# Fitting a minibinder to a helical face of A7UA95

The binding site on the target, UniProt entry A7UA95, poses a problem of mixed chemistry. Its helices display aromatic rings and aliphatic side chains among acids and lysines, so a binder must cover oily surface without stranding charges away from water.

Target sequence: ASLSLLSISDLVPDLQFIFFWMSNAIEILYFIQQKSPAYMQTIELMDDKAGSKESLLSATISANEEAMTILEEVIMYTFQQCVYYITKTLYVVLPGLLDCNPFGTEPSSEQCRRAAGVCVCAVCVMPEAVRRVVSVFQTTSDLLQQYQVHSEIQSQMFAYLFFFTNVSLFNQLIDKGPARGWFQRSRVLQIQASVKILLDWAKGAGHNHLAQKFFAKFCSTVTILASPPQQLSQMSWKALCAEHPSLKPVQLHRILTQYQLMAELGPLPIWQPSSEDEAYIYRTVDLLESFENH

Starting minibinder, 101 residues: SPELKEIAEELREFAMEAAEILREAIELLEKLLDPKLFRELLKLIAKLIRLILEFARLKKELYEKGDPELLKEAEKILKRAKELIEEAREILEKAREELEK

Computed backbone of the complex, before any changes:
């Protein structure tokens, strides 16, 4: 099967079904919340000569609580199903960002010209690998708007999608980067340019805050790797930790080790981890991030 | 597979009928102040939504795994869905009659 069989467009019918029922569940939940007090008041005003009023009130409260619980479960499970389908597609298309060359063609489309304004730079060219990722985010945004999904749920969904993207890109870079040559500075600059296109999409879509928060680890990694040796070699371990709080000491240590190898630098005394961090680095094997939230 | 295609169509038909029933239930609840019928309609709503969730999950598993035992489970859920739709129609008719009083 080709990568085109894994495109988000093939999943749109399934996503439409899920968003339809998510939206319905939200609307019904809201309706019940608005109407329940009227029915409780009706029971409270009943003439209760046989004591049946208390039994009816208890049964109505119980039915109300059961319905709201099930609706909340539906909303949660439909959210999880949407995320499942979308991240399945993202998992397939994200690795291409690490191999593509956004500088490889001249700016030639109206899209590139409009995005750049008067600037003529290679960053404005959107390679196919980046387009595939943007298409996943854009299709998701379009469906959320089509079904009028509540803005808080939309924000939660993009928070998770950005988190997933960050973990996937970071883990592949750290795990496969040495063998794939992804730590070479020219390649890192290409990666940085590709990620900027994603960040620009997120800003234009109204999700800038979420992207800034959830891409921090990968962006910090790329920022360090893209730094000129003259600048980076003058920053101490403590300064680098302070500049990049999203990176665990073991992760920063690995990134600097790879940077030294590719920049042909020997060990630098100012990059020596503090005693506390050095002990932590030797005790932990958690170099990669978990896809589990929190 | 022909079995998966049939089940997908039956899920679509159940979802459409459930959506109609739910819309009708909400319309009646806006007009009706009968606590006993309110309770019955809430239970109906909860049961229908739970079955739709179970159907969506099962459709995903059948599509991904193709396990023959999942076909048997799907038929069981469809039977429950048809029984619930009949119950729902009776409750809605009772609610309409109450409004005409």
């Amino acid at each position: 099967a080709s990568l085109s069989l894994l495109s988000i467009s093939d999943l749109v019918p399934d996503l439409q079904f899920i968003f339809f029922w998510m939206s319905n569940a939200i609307e019904i939940l809201y309706f019940i919340q608005q109407k329940s007090p009227a029915y409780m008041q009706t029971i409270e005003l009943m003439d209760d000569k046989a004591g049946s009023k208390e039994s009816l009130l208890s049964a109505t409260i119980s039915a109300n609580e059961e319905a709201m619980t099930i609706l909340e479960e539906v909303i949660m499970y439909t959210f999880q199903q949407c995320v499942y389908y979308i991240t399945k597609t993202l998992y397939v298309v994200l690795p291409g960002l690490l191999d593509c060359n956004p500088f490889g063609t001249e700016p030639s489309s109206e899209q590139c010209r409009r995005a750049a304004g008067v600037c003529v730079c290679a960053v404005c060219v959107m390679p196919e690998a980046v387009r595939r990722v943007v298409s996943v985010f854009q299709t998701t945004s379009d469906l959320l708007q089509q079904y009028q999904v509540h803005s808080e749920i939309q924000s939660q969904m993009f928070a998770y999608l950005f988190f997933f993207t960050n973990v996937s890109l970071f883990n592949q870079l750290i795990d496969k980067g040495p063998a794939r040559g992804w730590f070479q500075r020219s390649r890192v600059l290409q990666i940085q340019a590709s990620v900027k296109i994603l960040l620009d999409w997120a800003k234009g879509a109204g999700h800038n805050h979420l992207a800034q928060k959830f891409f921090a680890k990968f962006c910090s990694t790329v920022t360090i790797l893209a730094s000129p040796p003259q600048q980076l070699s003058q920053m101490s371990w403590k300064a680098l930790c302070a500049e990049h709080p999203s990176l665990k000491p073991v992760q920063l240590h690995r990134i600097l080790t790879q940077y030294q190898l590719m920049a042909e630098l020997g060990p630098l005394p100012i990059w020596q981890p503090s005693s506390e961090d050095e002990a932590y680095i030797y005790r932990t094997v958690d170099l990669l991030e978990s896809f589990e939230n929190h | 597979s022909p079995e998966l295609k049939e089940i997908a169509e039956e899920l679509r038909e159940f979802a459409m009928e459930a959506a109609e029933i739910l819309r009708e239930a909400i319309e009646l609840l806006e007009k009706l102040l009968d606590p006993k019928l309110f309770r019955e309609l809430l239970k109906l709503i909860a049961k229908l939504i739970r079955l739709i969730l179970e159907f969506a999950r099962l459709k995903k598993e059948l599509y991904e795994k193709g396990d023959p035992e999942l076909l048997k489970e799907a038929e069981k859920i469809l039977k429950r869905a048809k029984e619930l739709i009949e119950e729902a129609r009776e409750i809605l008719e009772k609610a309409r009659e109450e409004l005409e009083k």

The binder meets this face with helices 1 and 2 and the loop between them. All structures and effects on binding here are computed predictions, not measurements. Each variant is built on the best design so far and compared with it.

## Helix 1 and the target's aromatic rings

The first variant, L29→D, is a large predicted setback and is dropped. Binder L29 rests against target F31 and makes a backbone hydrogen bond to target Y39. With aspartate, no reliable binding arrangement emerges. A likely reason is the cost of stripping water from a carboxylate beside an aromatic ring.

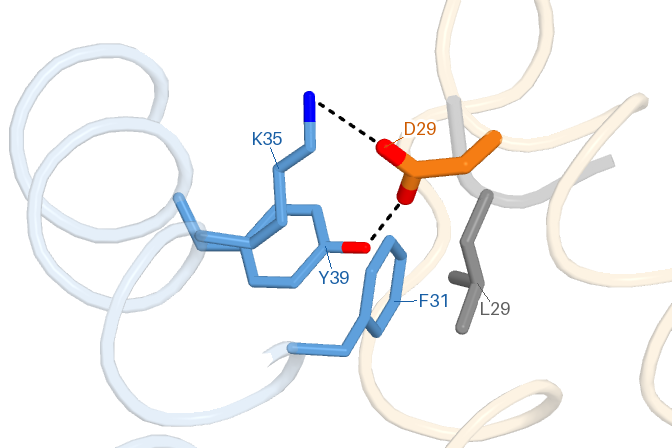
L29→D, with the old side chain gray, the new one orange, and target F31, K35 and Y39 blue. Only one of the repeated predictions is pictured each time, with dashes for its possible hydrogen bonds; the description keeps to bonds found in a majority of the models.

Relative to the start, A15→Q is predicted to bind far worse and is also dropped. Binder A15 tucks its methyl group against target F17 and W21. The glutamine variant cannot be placed with confidence, suggesting that a longer, polar side chain fits poorly between those rings.

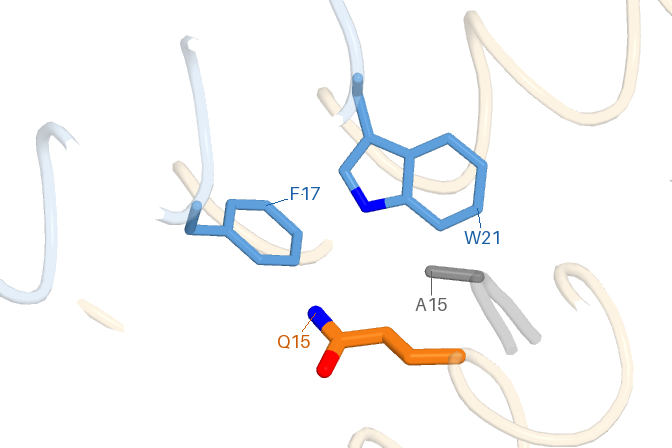
A15→Q beside target F17 and W21.

Incorporating L29→T is expected to boost affinity greatly, making this the best design so far. Threonine keeps leucine's contacts and also packs against target Y39. Elsewhere, binder F38 reaches target S36, while binder A46 touches target E66 and binder R50 forms a salt bridge with it. A compact, uncharged residue may let both helices settle better.

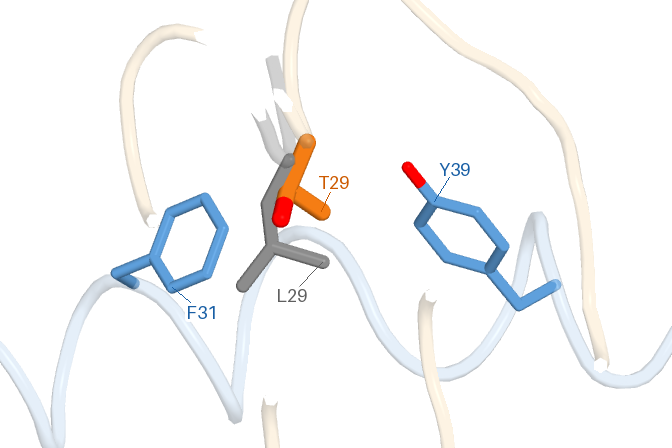
L29→T beside target F31 and Y39.

## Along helix 2 and its neighboring helix

The variant combining T29→I, K36→F and K60→T is classed as reducing predicted affinity and is set aside. Binder I29 has no stable hold on target F31 or Y39. Binder F36 extends lysine's contact with target L56 to A59, T60 and A63, while binder T60 leaves target Q81 and Y84 and only grazes Y85 and K88. The binder shifts, and the broader packing apparently fails to offset the losses.

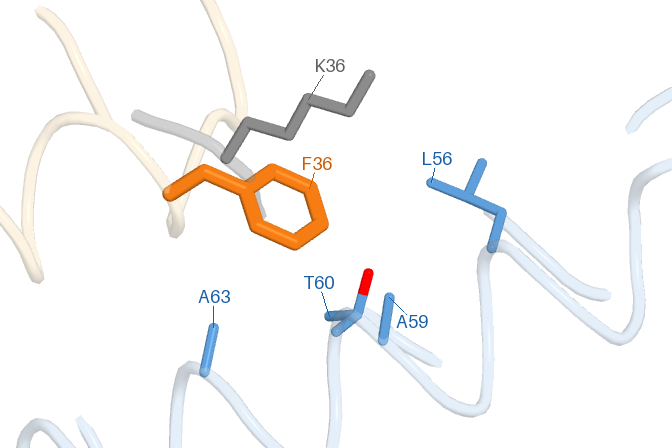
K36→F near target L56, A59, T60 and A63, with the old binder overlaid on the new pose.

Together, A46→Y, I52→M and K60→S amount to a predicted setback and are not kept. Binder position 46 trades target E66 and A67 for I70, V74 and a hydrogen bond to E73. Position 52 moves from target W21 to F17, and binder S60 hydrogen-bonds to target K88. The binder repositions and loses the bond from its T29 to target Y39, so the new polar contacts may come at the expense of the original fit.

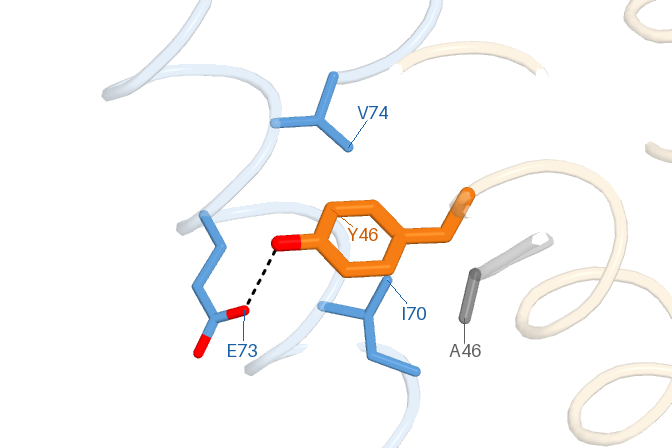
A46→Y near target I70, E73 and V74, with the old binder overlaid on the new pose.

Against the best design so far, A19→I with E30→M and R50→N is modelled to bind far worse and is discarded. Beforehand, binder A19 nestles against target F20 and W21, binder E30 lies on target F31, and binder R50 pairs with target E66. Afterward there is no dependable pose. Crowding at position 19 and loss of the salt bridge are both plausible causes.

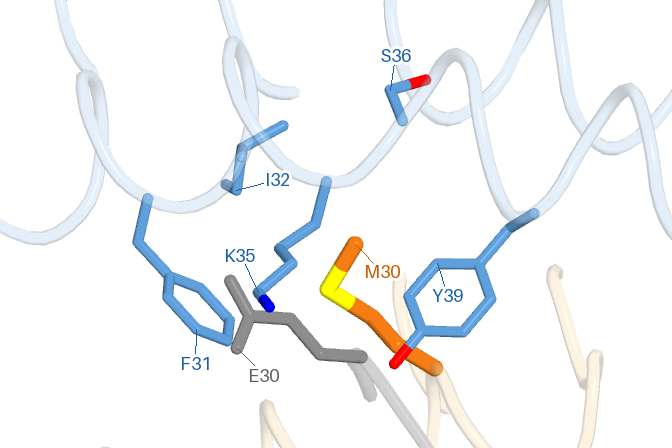
E30→M near target F31, K35 and Y39, with the old binder overlaid on the new pose.

Introducing K36→E, A56→L and K60→A raises predicted affinity slightly, and all three edits carry forward. Binder L56 keeps alanine's contact with target Y77 and reaches across to target F17. Binder E36 now only brushes target L56, and binder A60 gives up close packing on target Q81 and Y84. Leucine bridging the rings could explain the gain, although no variant isolates it.

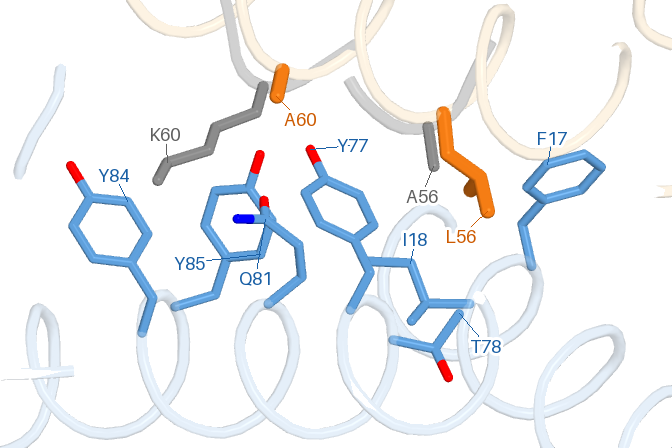
A56→L and K60→A among target F17, Y77, Q81, Y84 and Y85.

## The loop and both ends of helix 2

The combination P35→V, A60→Y and Y63→R is classed as neutral for predicted affinity and is not adopted. Binder position 35 moves from target T42 and I43 to Y39, T60, A63 and N64. Binder Y60 spreads over a patch including target Y84 and Y85, and binder R63 hydrogen-bonds to the backbone of target S4. As the pose changes, binder A15 loses target W21, so gains and losses may cancel.

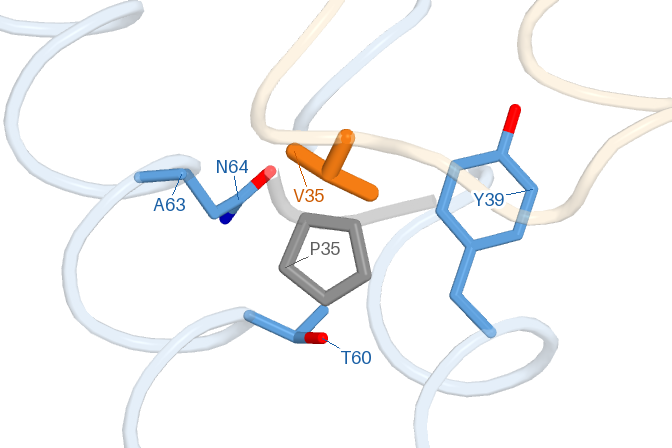
P35→V near target Y39, T60, A63 and N64, with the old binder overlaid on the new pose.

For L33→M, A46→I and K59→F, the prediction is a neutral change, so the best design so far stands. Binder M33 adds target A38 to its contact with Y39, and binder I46 adds target A63. Binder F59 still touches target D14 but cannot form lysine's salt bridge. Added nonpolar contact may roughly repay the lost charge pairing.

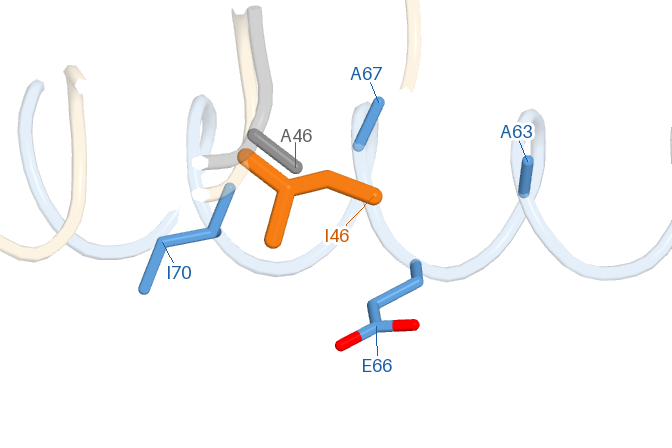
A46→I beside target A63, E66, A67 and I70.

Compared with the best design so far, L33→I with L42→Y and Y63→V is predicted to bind far worse and is rejected. Binder Y42 retains leucine's packing on target I32, A63 and N64 and adds hydrogen bonding to N64. However, binder I33 and T29 lose target Y39, binder A15 loses target W21, and binder V63 hardly reaches the target. The bulkier tyrosine may lever helix 1 away, though the other edits could contribute.

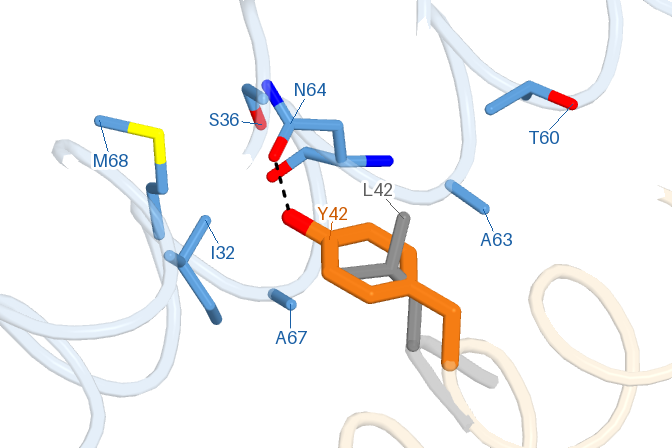
L42→Y among target I32, A63, N64 and A67.

Incorporating L33→G, F55→L and Y63→K is expected to boost affinity slightly, and this becomes the best design so far. Where tyrosine only skimmed the surface, binder K63 lies against target Y85 and forms a salt bridge with target D14, replacing the one from binder K59. Binder L55 stays on target F17, binder L56 gains target I18, and binder G33 nearly lets go of target Y39. Lysine plausibly suits this spot by offering hydrocarbon to the ring and charge to the acid, but the credit belongs to the set.

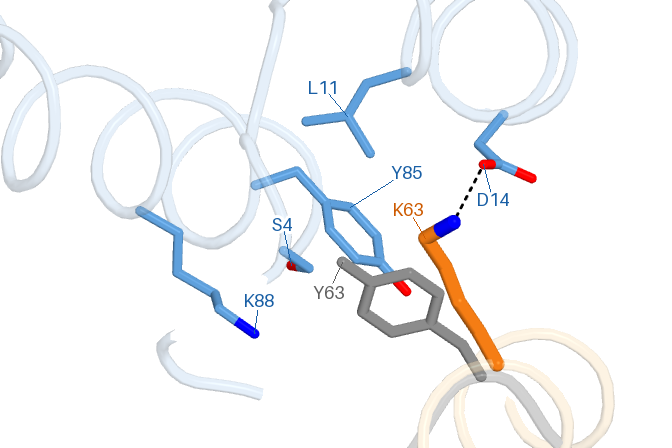
Y63→K near target L11, D14, Y85 and K88.

## From the loop to the middle of helix 2

The single edit F38→Q is computed to be affinity-neutral and is not retained. Binder F38 touches target S36, Y39 and T60, whereas glutamine keeps only Y39. Binder I26 and T29 gain packing nearby, which may compensate for the missing ring.

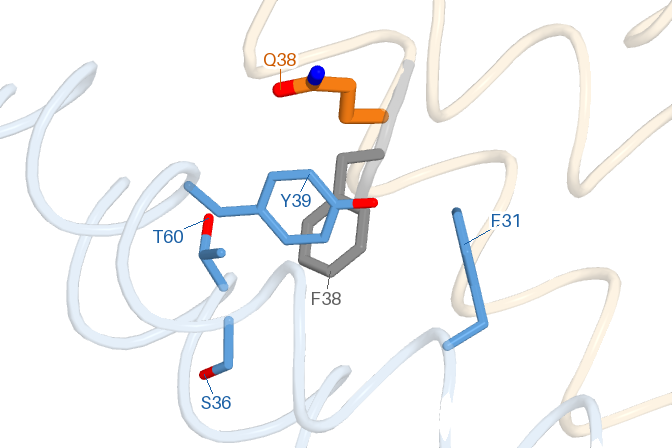
F38→Q beside target F31, S36, Y39 and T60.

The edit E36→M comes out as a neutral change in predicted binding, so glutamate stays. Methionine settles against target L56, which glutamate scarcely reaches, but binder L55 and L56 lose target F17 and I18, respectively. Extra hydrophobic contact at this edge seems to bring little net benefit.

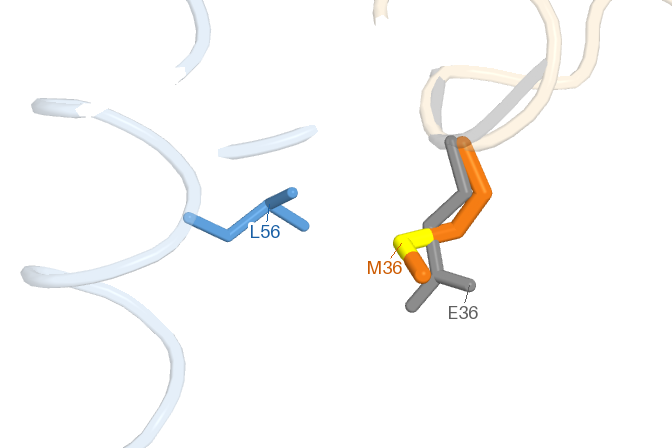
E36→M beside target L56.

Relative to the best design so far, G33→I with I45→M and R50→W probably binds worse in the prediction and is left out. Binder I33 makes only glancing contact, as glycine does. Binder I45 sits against target I28 and L71, whereas methionine merely grazes I28. Binder W50 keeps target I70 but forfeits the salt bridge to target E66. Either loss could account for the likely decline.

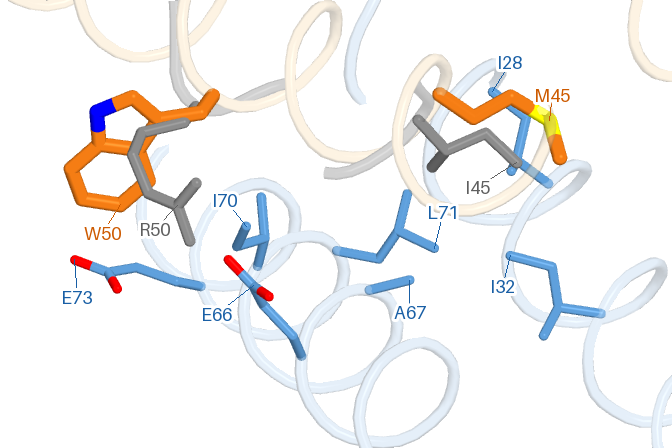
I45→M and R50→W among target I28, E66, I70 and L71.

## The whole interface

The best design overall carries L29→T, L33→G, K36→E, F55→L, A56→L, K60→A and Y63→K. It is predicted to bind far better than the start, with a confidently modelled interface.

Final sequence: SPELKEIAEELREFAMEAAEILREAIELTEKLGDPELFRELLKLIAKLIRLILELLRLKAELKEKGDPELLKEAEKILKRAKELIEEAREILEKAREELEK

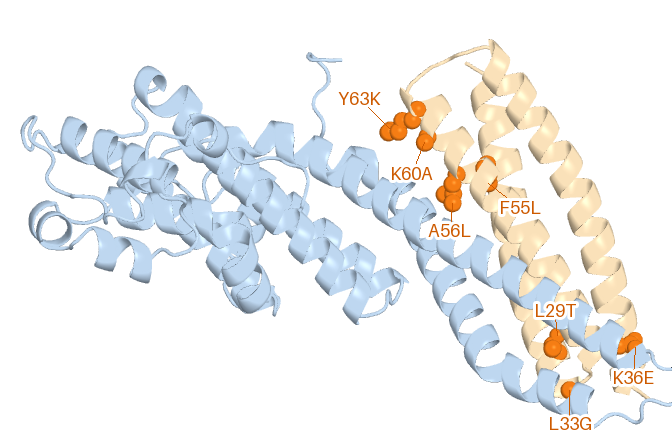
The final complex, with the target pale blue, the binder pale orange, and side chains that differ from the start as orange spheres.

On binder helix 1, the predictions favor compact, uncharged side chains against the target's rings. Single edits support threonine at 29, near target Y39, and alanine at 15, against target F17 and W21. Alanine at 19 fits the pattern, on weaker evidence.

Along helix 2, they favor an aliphatic stripe of binder L42, I45, I49, I52, L53 and L56, covering target residues such as F17, W21, I28, I32, L71 and Y77. Complementary charges border it, with binder R50, K63 and E64 pairing with target E66, D14 and K88, respectively. These preferences rest on modelled contacts and combined edits. Binder positions 36 and 38 appear more forgiving.

The predictions argue most directly against aspartate at binder position 29 and glutamine at 15, and less directly against tyrosine at 42 or 46. Added bulk and new hydrogen bonds are best judged by whether helix 1 stays seated on target W21, F31 and Y39.